Designing an antibody against archaeal ribosomal protein eS17

The surface this antibody covers on eS17, an archaeal protein of the small ribosomal subunit, is mostly helical, with charged side chains set among hydrophobic ones and a loop alongside. The binder is an Fv, made of heavy chain (HC) and light chain (LC) variable domains. All structures and outcomes here come from computer prediction rather than measurement, so real binding may differ.

Target sequence: MGNIRPTFIKRSAIEILKRYPDQFTDDFDENKVMLDRIAEIQSKSLRNKVAGYITRYRHILARKI

Starting design: VH: QVQLVQSGAEVKKPGSSVKVSCKASGGSIILQPISWVRQAPGQGLEWMGWILGLAGETNYAQKFQGRVIITADESSNTAYMELNSLKSEDTAVYYCAKLAHFFPGLSFPHPEEPDDIWGQGTMVTVSS VL: DIVLTQTPLSLPVSLGDQASISCRSSQSLVSSNGFTVLHWYLQKPGQSPKLLIYKVSNRQSGVPDRFSGSGSGTDFTLKISRVEAEDLGVYFCSQEFFDSRYTFGAGTKLELK

This is the structural model for those sequences.
Amino acid sequence: MGNIRPTFIKRSAIEILKRYPDQFTDDFDENKVMLDRIAEIQSKSLRNKVAGYITRYRHILARKI
Amino acid sequence: QVQLVQSGAEVKKPGSSVKVSCKASGGSIILQPISWVRQAPGQGLEWMGWILGLAGETNYAQKFQGRVIITADESSNTAYMELNSLKSEDTAVYYCAKLAHFFPGLSFPHPEEPDDIWGQGTMVTVSS
Amino acid sequence: DIVLTQTPLSLPVSLGDQASISCRSSQSLVSSNGFTVLHWYLQKPGQSPKLLIYKVSNRQSGVPDRFSGSGSGTDFTLKISRVEAEDLGVYFCSQEFFDSRYTFGAGTKLELK
């Protein structure tokens, strides 16, 4: 029940960043809005978790560049 | 499209360790979830684990927990699989692969084929 | 870990035969979101495995329509309507979804009589 592991959410966030490298920022609230525009997501909770990881990974990628 | 090229065949003694490399081209290794899958001669496929380099995270099959270490090095664009305490039953071809993954609860407007990218395989022979 | 049991382990055929391969899971592969992440691979002699069917019934690009997958819950089937020489090799089912761990069936060798 509720079988989506954090690992799947992390993989989803990284794939989204790979597909849309220029669409996301270091701002969680902006990333929530952008994610709603580019993907159909079954729940707000899932969207928020994915957006959170997108924001975290965006910071990590920006540091390396 | 990402391509995966593995290190060459190895012959090892029981009790030793092996470290197989998997170099990516056409994309950054840390953006590629990389699995390791082995196949003993005449046998089926065994998934060993994967690494998600950007997240700094690994996941290992229960059978290999404690014996396998999977790493990724961004600067060389290479993933590694190290298997410790080798036995003759570890004789196998070891593959790195980007396996199919599906996003439950998410739909994208763009169709994209599932991942199916395999290295060429690395034969590891463990002989007494 | 989820165990996938394939039957038969060896399937001798003549070219043009229909072939049917079964994969049974030790637990249901249906997620709470209704997704089923059961896949089929073909490994030809001397080659790396190649994805054939994903999510039970979807053919990978370049896979002929003589291949079809079906099933739900714990029972899944791969069918080949007319076997051709290029279809010979070992077929594996696999799953990934529930615990972020992949498992494979033991394989079914499709070979000439």

Numbering is sequential along each chain and follows no antibody scheme. Binder residues carry HC or LC, and residues without a prefix belong to the target.

At the start, HC W50, HC L52 and HC L54 in CDR-H2 cover a helical patch that includes T7, R11, I14 and Y57. The long CDR-H3 reaches across F8, S12, E15 and R19, and forms backbone hydrogen bonds with the loop residues E40 and Q42. Each mutant is made from the best design so far, called the reference, and compared with it.

What does LC S31A, in CDR-L1, do to the starting design? Predicted affinity stays about the same. Neither serine nor alanine keeps a steady contact with the target, so the hydroxyl apparently has little to contribute. The starting design remains the reference.

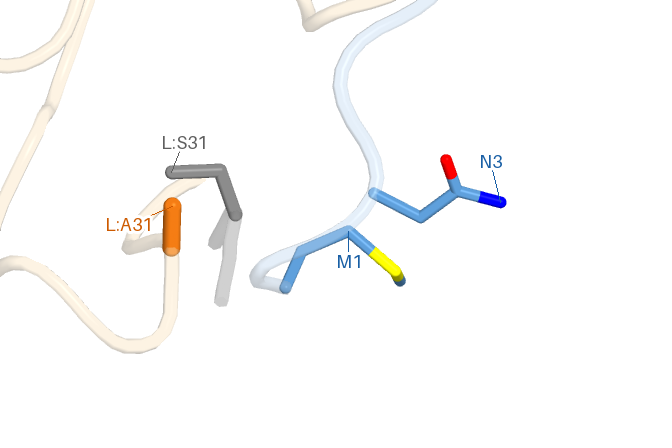
LC S31A is shown near M1 and N3, with the old side chain gray, the new one orange and target residues blue. Only one of the repeated predictions is pictured each time, with dashes for its possible hydrogen bonds; the text goes by what most predictions agree on, which may be fewer bonds.

How does HC H110E, which puts an acid into CDR-H3, fare? This mutant is predicted to bind more tightly. Histidine only grazes R19, whereas glutamate forms a salt bridge with it and a hydrogen bond to Y20. A carboxylate suits both the arginine's charge and the tyrosine's hydroxyl, which probably explains the gain, although contacts around R11 also rearrange. HC H110E is carried forward in the new reference.

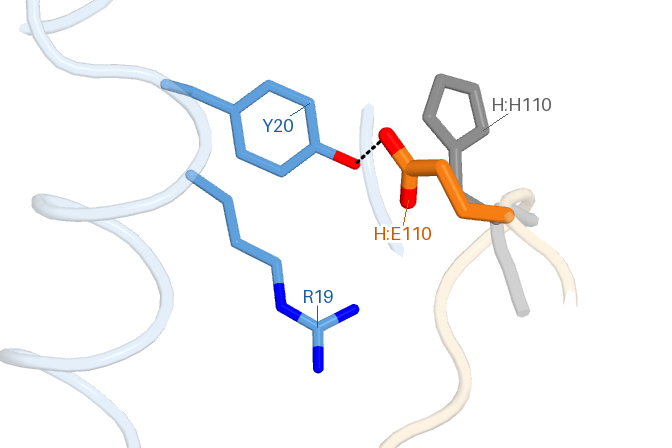
HC H110E is shown with target residues R19 and Y20.

What happens when HC F108V trades a nearby ring for a small branched side chain? The replacement is expected to reduce affinity. Phenylalanine lies against I16, R19, Y20 and A39, spanning helix and loop, while valine scarcely reaches them. The hydrogen bond from HC E110 to Y20 also disappears. Valine seems too small for this patch, and phenylalanine stays.

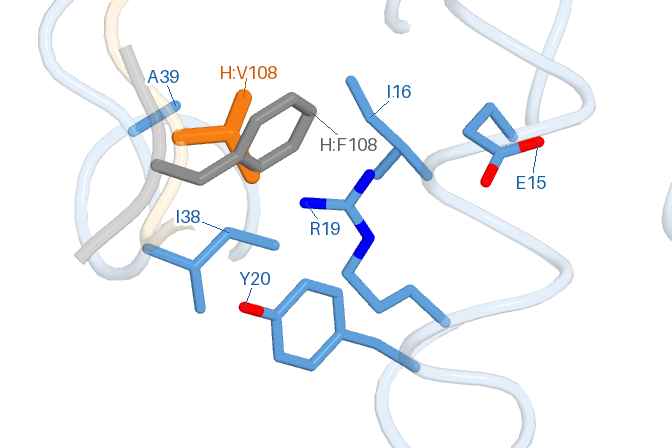
HC F108V is shown with target residues E15, I16, R19, Y20, I38 and A39.

How does the interface respond to HC L106S, also in CDR-H3? The result is a large predicted loss. Leucine rests against S12 and I41, and serine keeps only I41. Despite some new contacts elsewhere, HC F103 loses R11 and E15, and HC F108 loses Y20. A hydrophobic side chain here may help seat the surrounding loop, so the damage could extend beyond one position. The reference is unchanged.

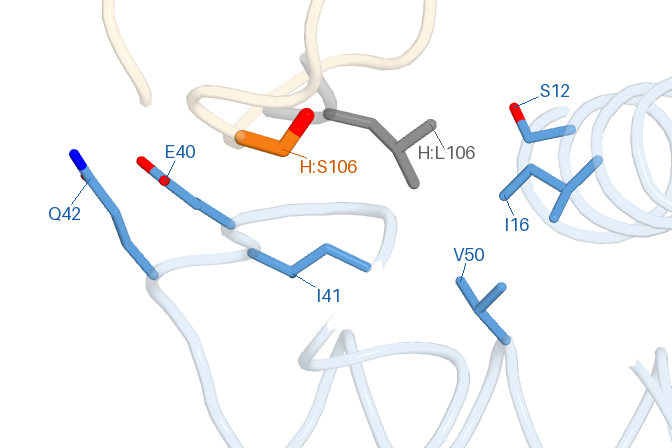
HC L106S is shown with target residues S12, I16, E40, I41, Q42 and V50.

What comes of HC F103H, which gives CDR-H3 a smaller, more polar ring? The mutant is predicted to bind more weakly and is set aside. Phenylalanine covers F8, R11, S12 and E15 along the helix. Histidine retains S12 and E15 and adds a hydrogen bond to S12, but gives up F8 and R11. The new bond apparently cannot make up for the lost packing and the polar contacts that vanish elsewhere.

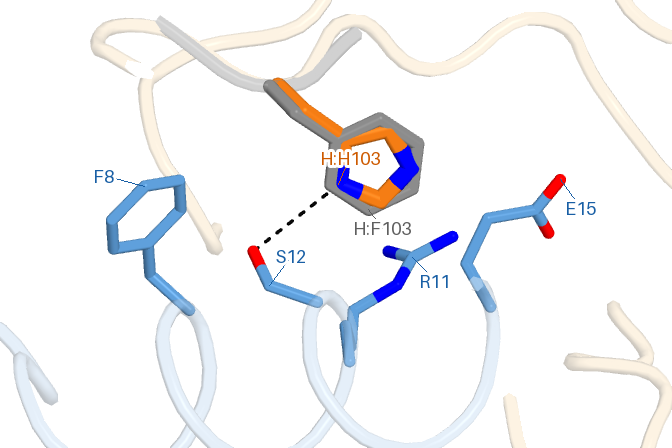
HC F103H is shown with target residues F8, R11, S12 and E15.

Where does HC L106T, with its branched, hydroxyl-bearing side chain, leave the design? It is expected to reduce affinity sharply. Threonine holds no steady target contact where leucine meets S12 and I41. The neighbouring rings suffer too, as HC F103 loses R11 and HC F108 loses R19 and Y20. Together with serine, this suggests that short polar side chains cannot anchor this part of CDR-H3. The reference keeps leucine.

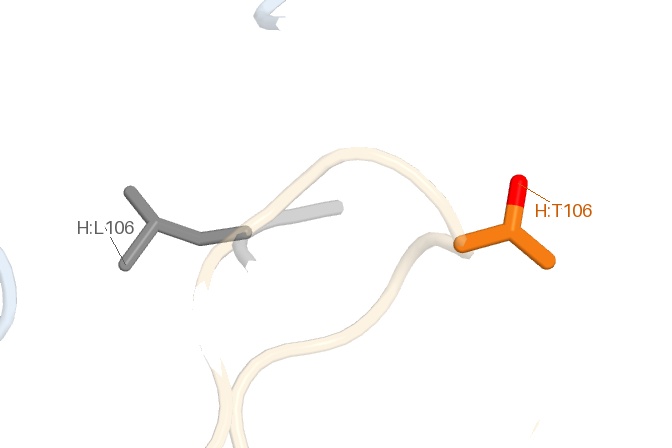
HC L106T is shown with the old binder laid onto the new pose and no target residue near enough to draw.

What is the effect of HC K98D, a charge reversal at the base of CDR-H3? Little change in affinity is predicted. Lysine sits near the similarly charged K18, and aspartate turns that pairing into a salt bridge. However, HC L31 loses its contact with K18, and HC D115 comes near both the favorable K18 and the unfavorable E15. Gains and losses may cancel, and the replacement is not kept.

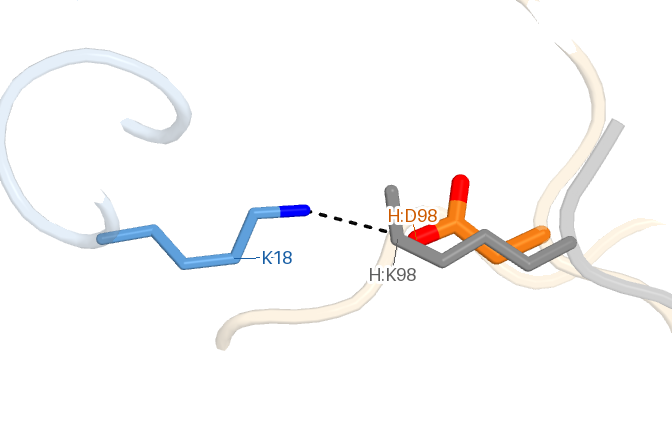
HC K98D is shown with target residue K18.

What about HC H101Q, exchanging a ring for an amide in CDR-H3? This is a predicted gain. Histidine both presses against R11 and hydrogen bonds to it, while glutamine keeps just the hydrogen bond. The contacts do not explain the improvement, though a flexible amide might make that bond with less strain. The reference now carries HC H101Q/H110E.

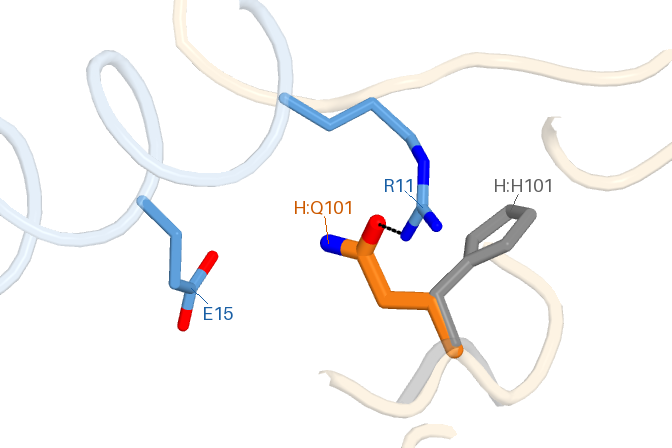
HC H101Q is shown with target residues R11 and E15.

How does HC S107R, adding a positive charge to CDR-H3, compare? It is predicted to bind about as tightly as the reference. Serine and arginine make the same backbone hydrogen bond with E40, and arginine forms no salt bridge with that acid. A main-chain pairing can plausibly tolerate quite different side chains. Serine is retained.

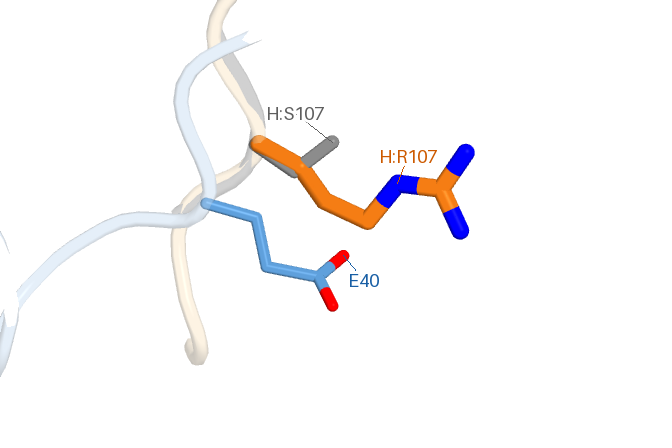
HC S107R is shown with target residue E40.

What follows when HC P104T replaces a proline in the same loop? Weaker binding is predicted, and the mutant is dropped. Proline sits against the ring of F8, whereas threonine only brushes I4, F8 and L46. Proline probably supplies a snug nonpolar contact, and its restricted backbone may also help shape the loop.

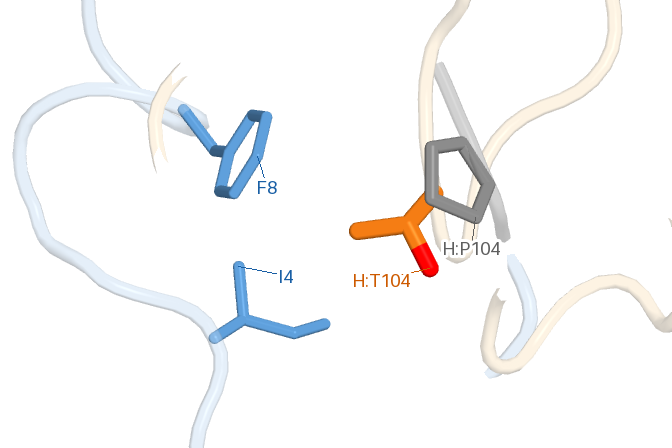
HC P104T is shown with target residues I4 and F8.

What does HC L106I, swapping leucine for its isomer, bring? It is expected to enhance affinity. In the current reference leucine contacts I41, and isoleucine keeps that contact while also reaching F8. Isoleucine branches near the backbone just as threonine does, so branching alone is unlikely to explain either result. The position appears to favor nonpolar bulk, with shape refining the fit. HC H101Q/L106I/H110E becomes the reference.

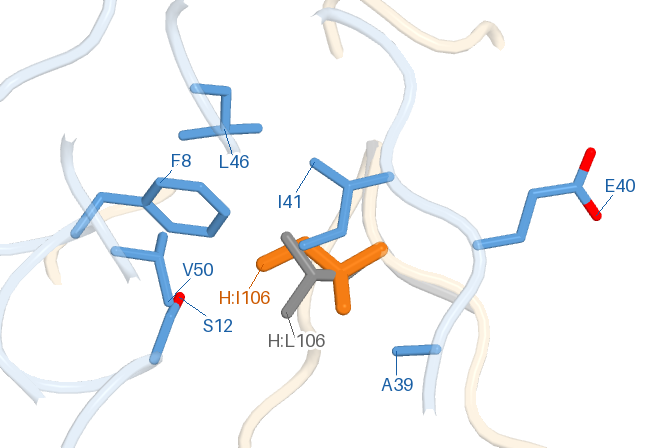
HC L106I is shown with target residues F8, S12, A39, E40, I41, L46 and V50.

How does removing a CDR-L1 side chain with LC S32G turn out? Expected affinity is essentially unchanged. Neither serine nor glycine has a lasting contact with the target, and any added flexibility seems to matter little. The reference stays as it is.

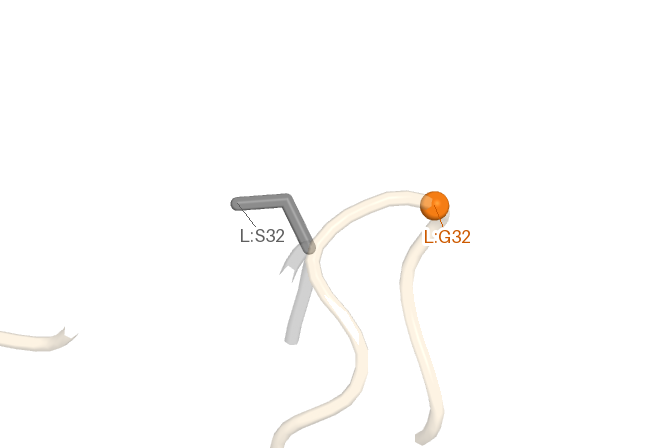
LC S32G is shown with the old binder overlaid on the new pose and no target residue close enough to include.

What happens with HC F103V, which puts an aliphatic side chain against the helix? The mutant is predicted to bind far more weakly. Valine keeps F8 and S12 but loses phenylalanine's contacts with R11 and E15. Both HC P104 and HC I106 also come away from F8, although a few contacts form elsewhere. Since histidine also falls short, this position seems to need both the breadth and the nonpolar character of phenylalanine, which remains in place.

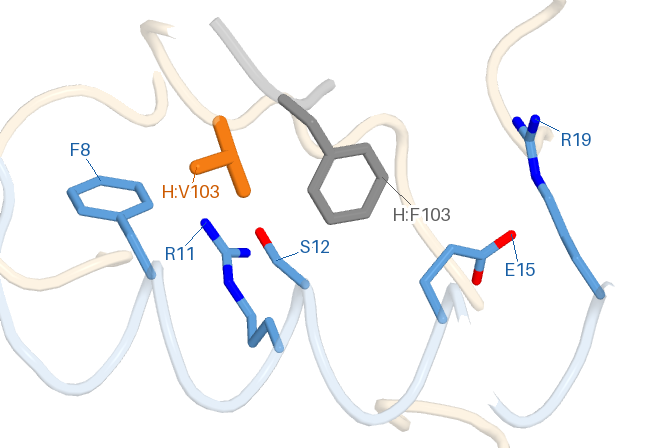
HC F103V is shown with target residues F8, R11, S12, E15 and R19.

And what of LC F98I, which removes a ring from CDR-L3? No clear gain or loss is predicted. This phenylalanine has no steady target contact in the reference, and isoleucine picks up one with R5 to no evident benefit. The value of a ring appears to depend on what it touches. The replacement is not carried forward.

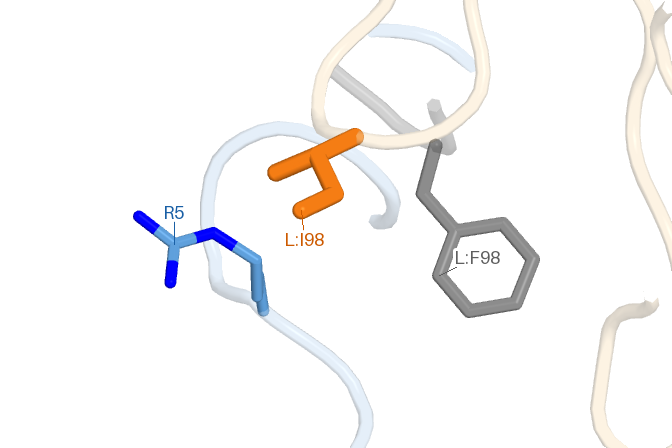
LC F98I is shown with target residue R5, the old binder laid onto the new pose.

How does LC S100Q, lengthening a polar side chain in CDR-L3, affect the design? Modelled affinity holds about level. Serine barely reaches R11, while glutamine lies against it, and LC D99 gains a salt bridge to R11 and a contact with F8. Meanwhile LC N33 loses its hydrogen bond to Q42, which may offset those additions. The reference keeps serine.

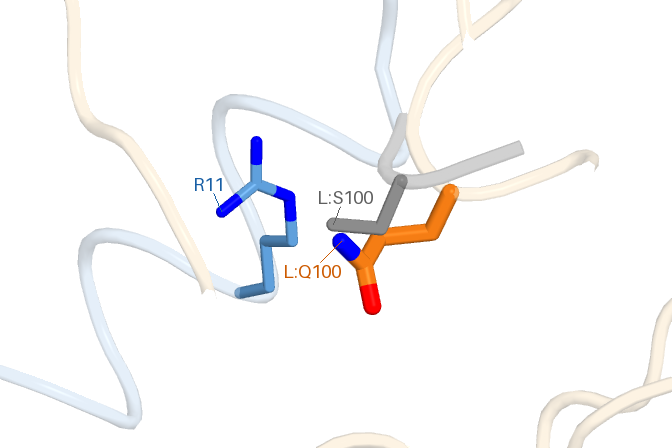
LC S100Q is shown with target residue R11.

The best design overall is HC H101Q/L106I/H110E, with the light chain unchanged. It is predicted to bind far more tightly than the starting design, and its interface is modelled with confidence.

Final design: VH: QVQLVQSGAEVKKPGSSVKVSCKASGGSIILQPISWVRQAPGQGLEWMGWILGLAGETNYAQKFQGRVIITADESSNTAYMELNSLKSEDTAVYYCAKLAQFFPGISFPEPEEPDDIWGQGTMVTVSS VL: DIVLTQTPLSLPVSLGDQASISCRSSQSLVSSNGFTVLHWYLQKPGQSPKLLIYKVSNRQSGVPDRFSGSGSGTDFTLKISRVEAEDLGVYFCSQEFFDSRYTFGAGTKLELK

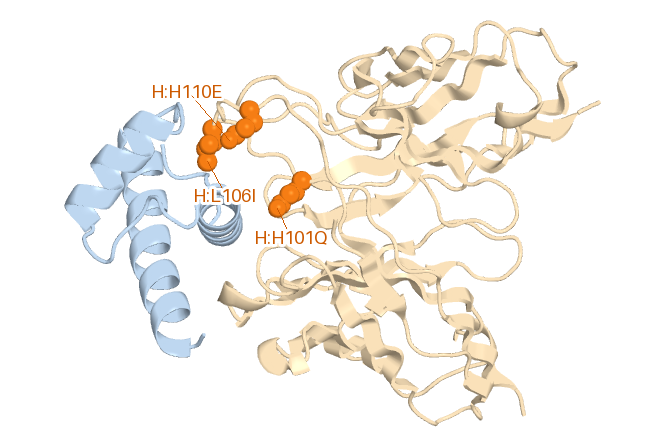
The whole final complex is shown with the target pale blue, the binder pale orange and the side chains of HC H101Q/L106I/H110E as orange spheres.

Against this target, the predictions favor a CDR-H3 that lays substantial hydrophobic side chains across the helix and adjoining loop. That means phenylalanine at HC 103 over F8, R11, S12 and E15, proline at HC 104 against F8, isoleucine at HC 106 between F8 and I41, and phenylalanine at HC 108 against I16 and R19. Around this core they favor glutamine at HC 101, hydrogen bonded to R11, and glutamate at HC 110, paired with R19 and Y20. Backbone bonds from HC G105 to Q42 and from HC S107 to E40 persist from the start, as does the packing of the CDR-H2 leucines against I14.

The changes to avoid are smaller or more polar side chains in that core, above all serine or threonine at HC 106 and valine at HC 103. The light chain replacements tried, and the charge changes at HC 98 and HC 107, leave predicted affinity about where it is, even when they add a contact.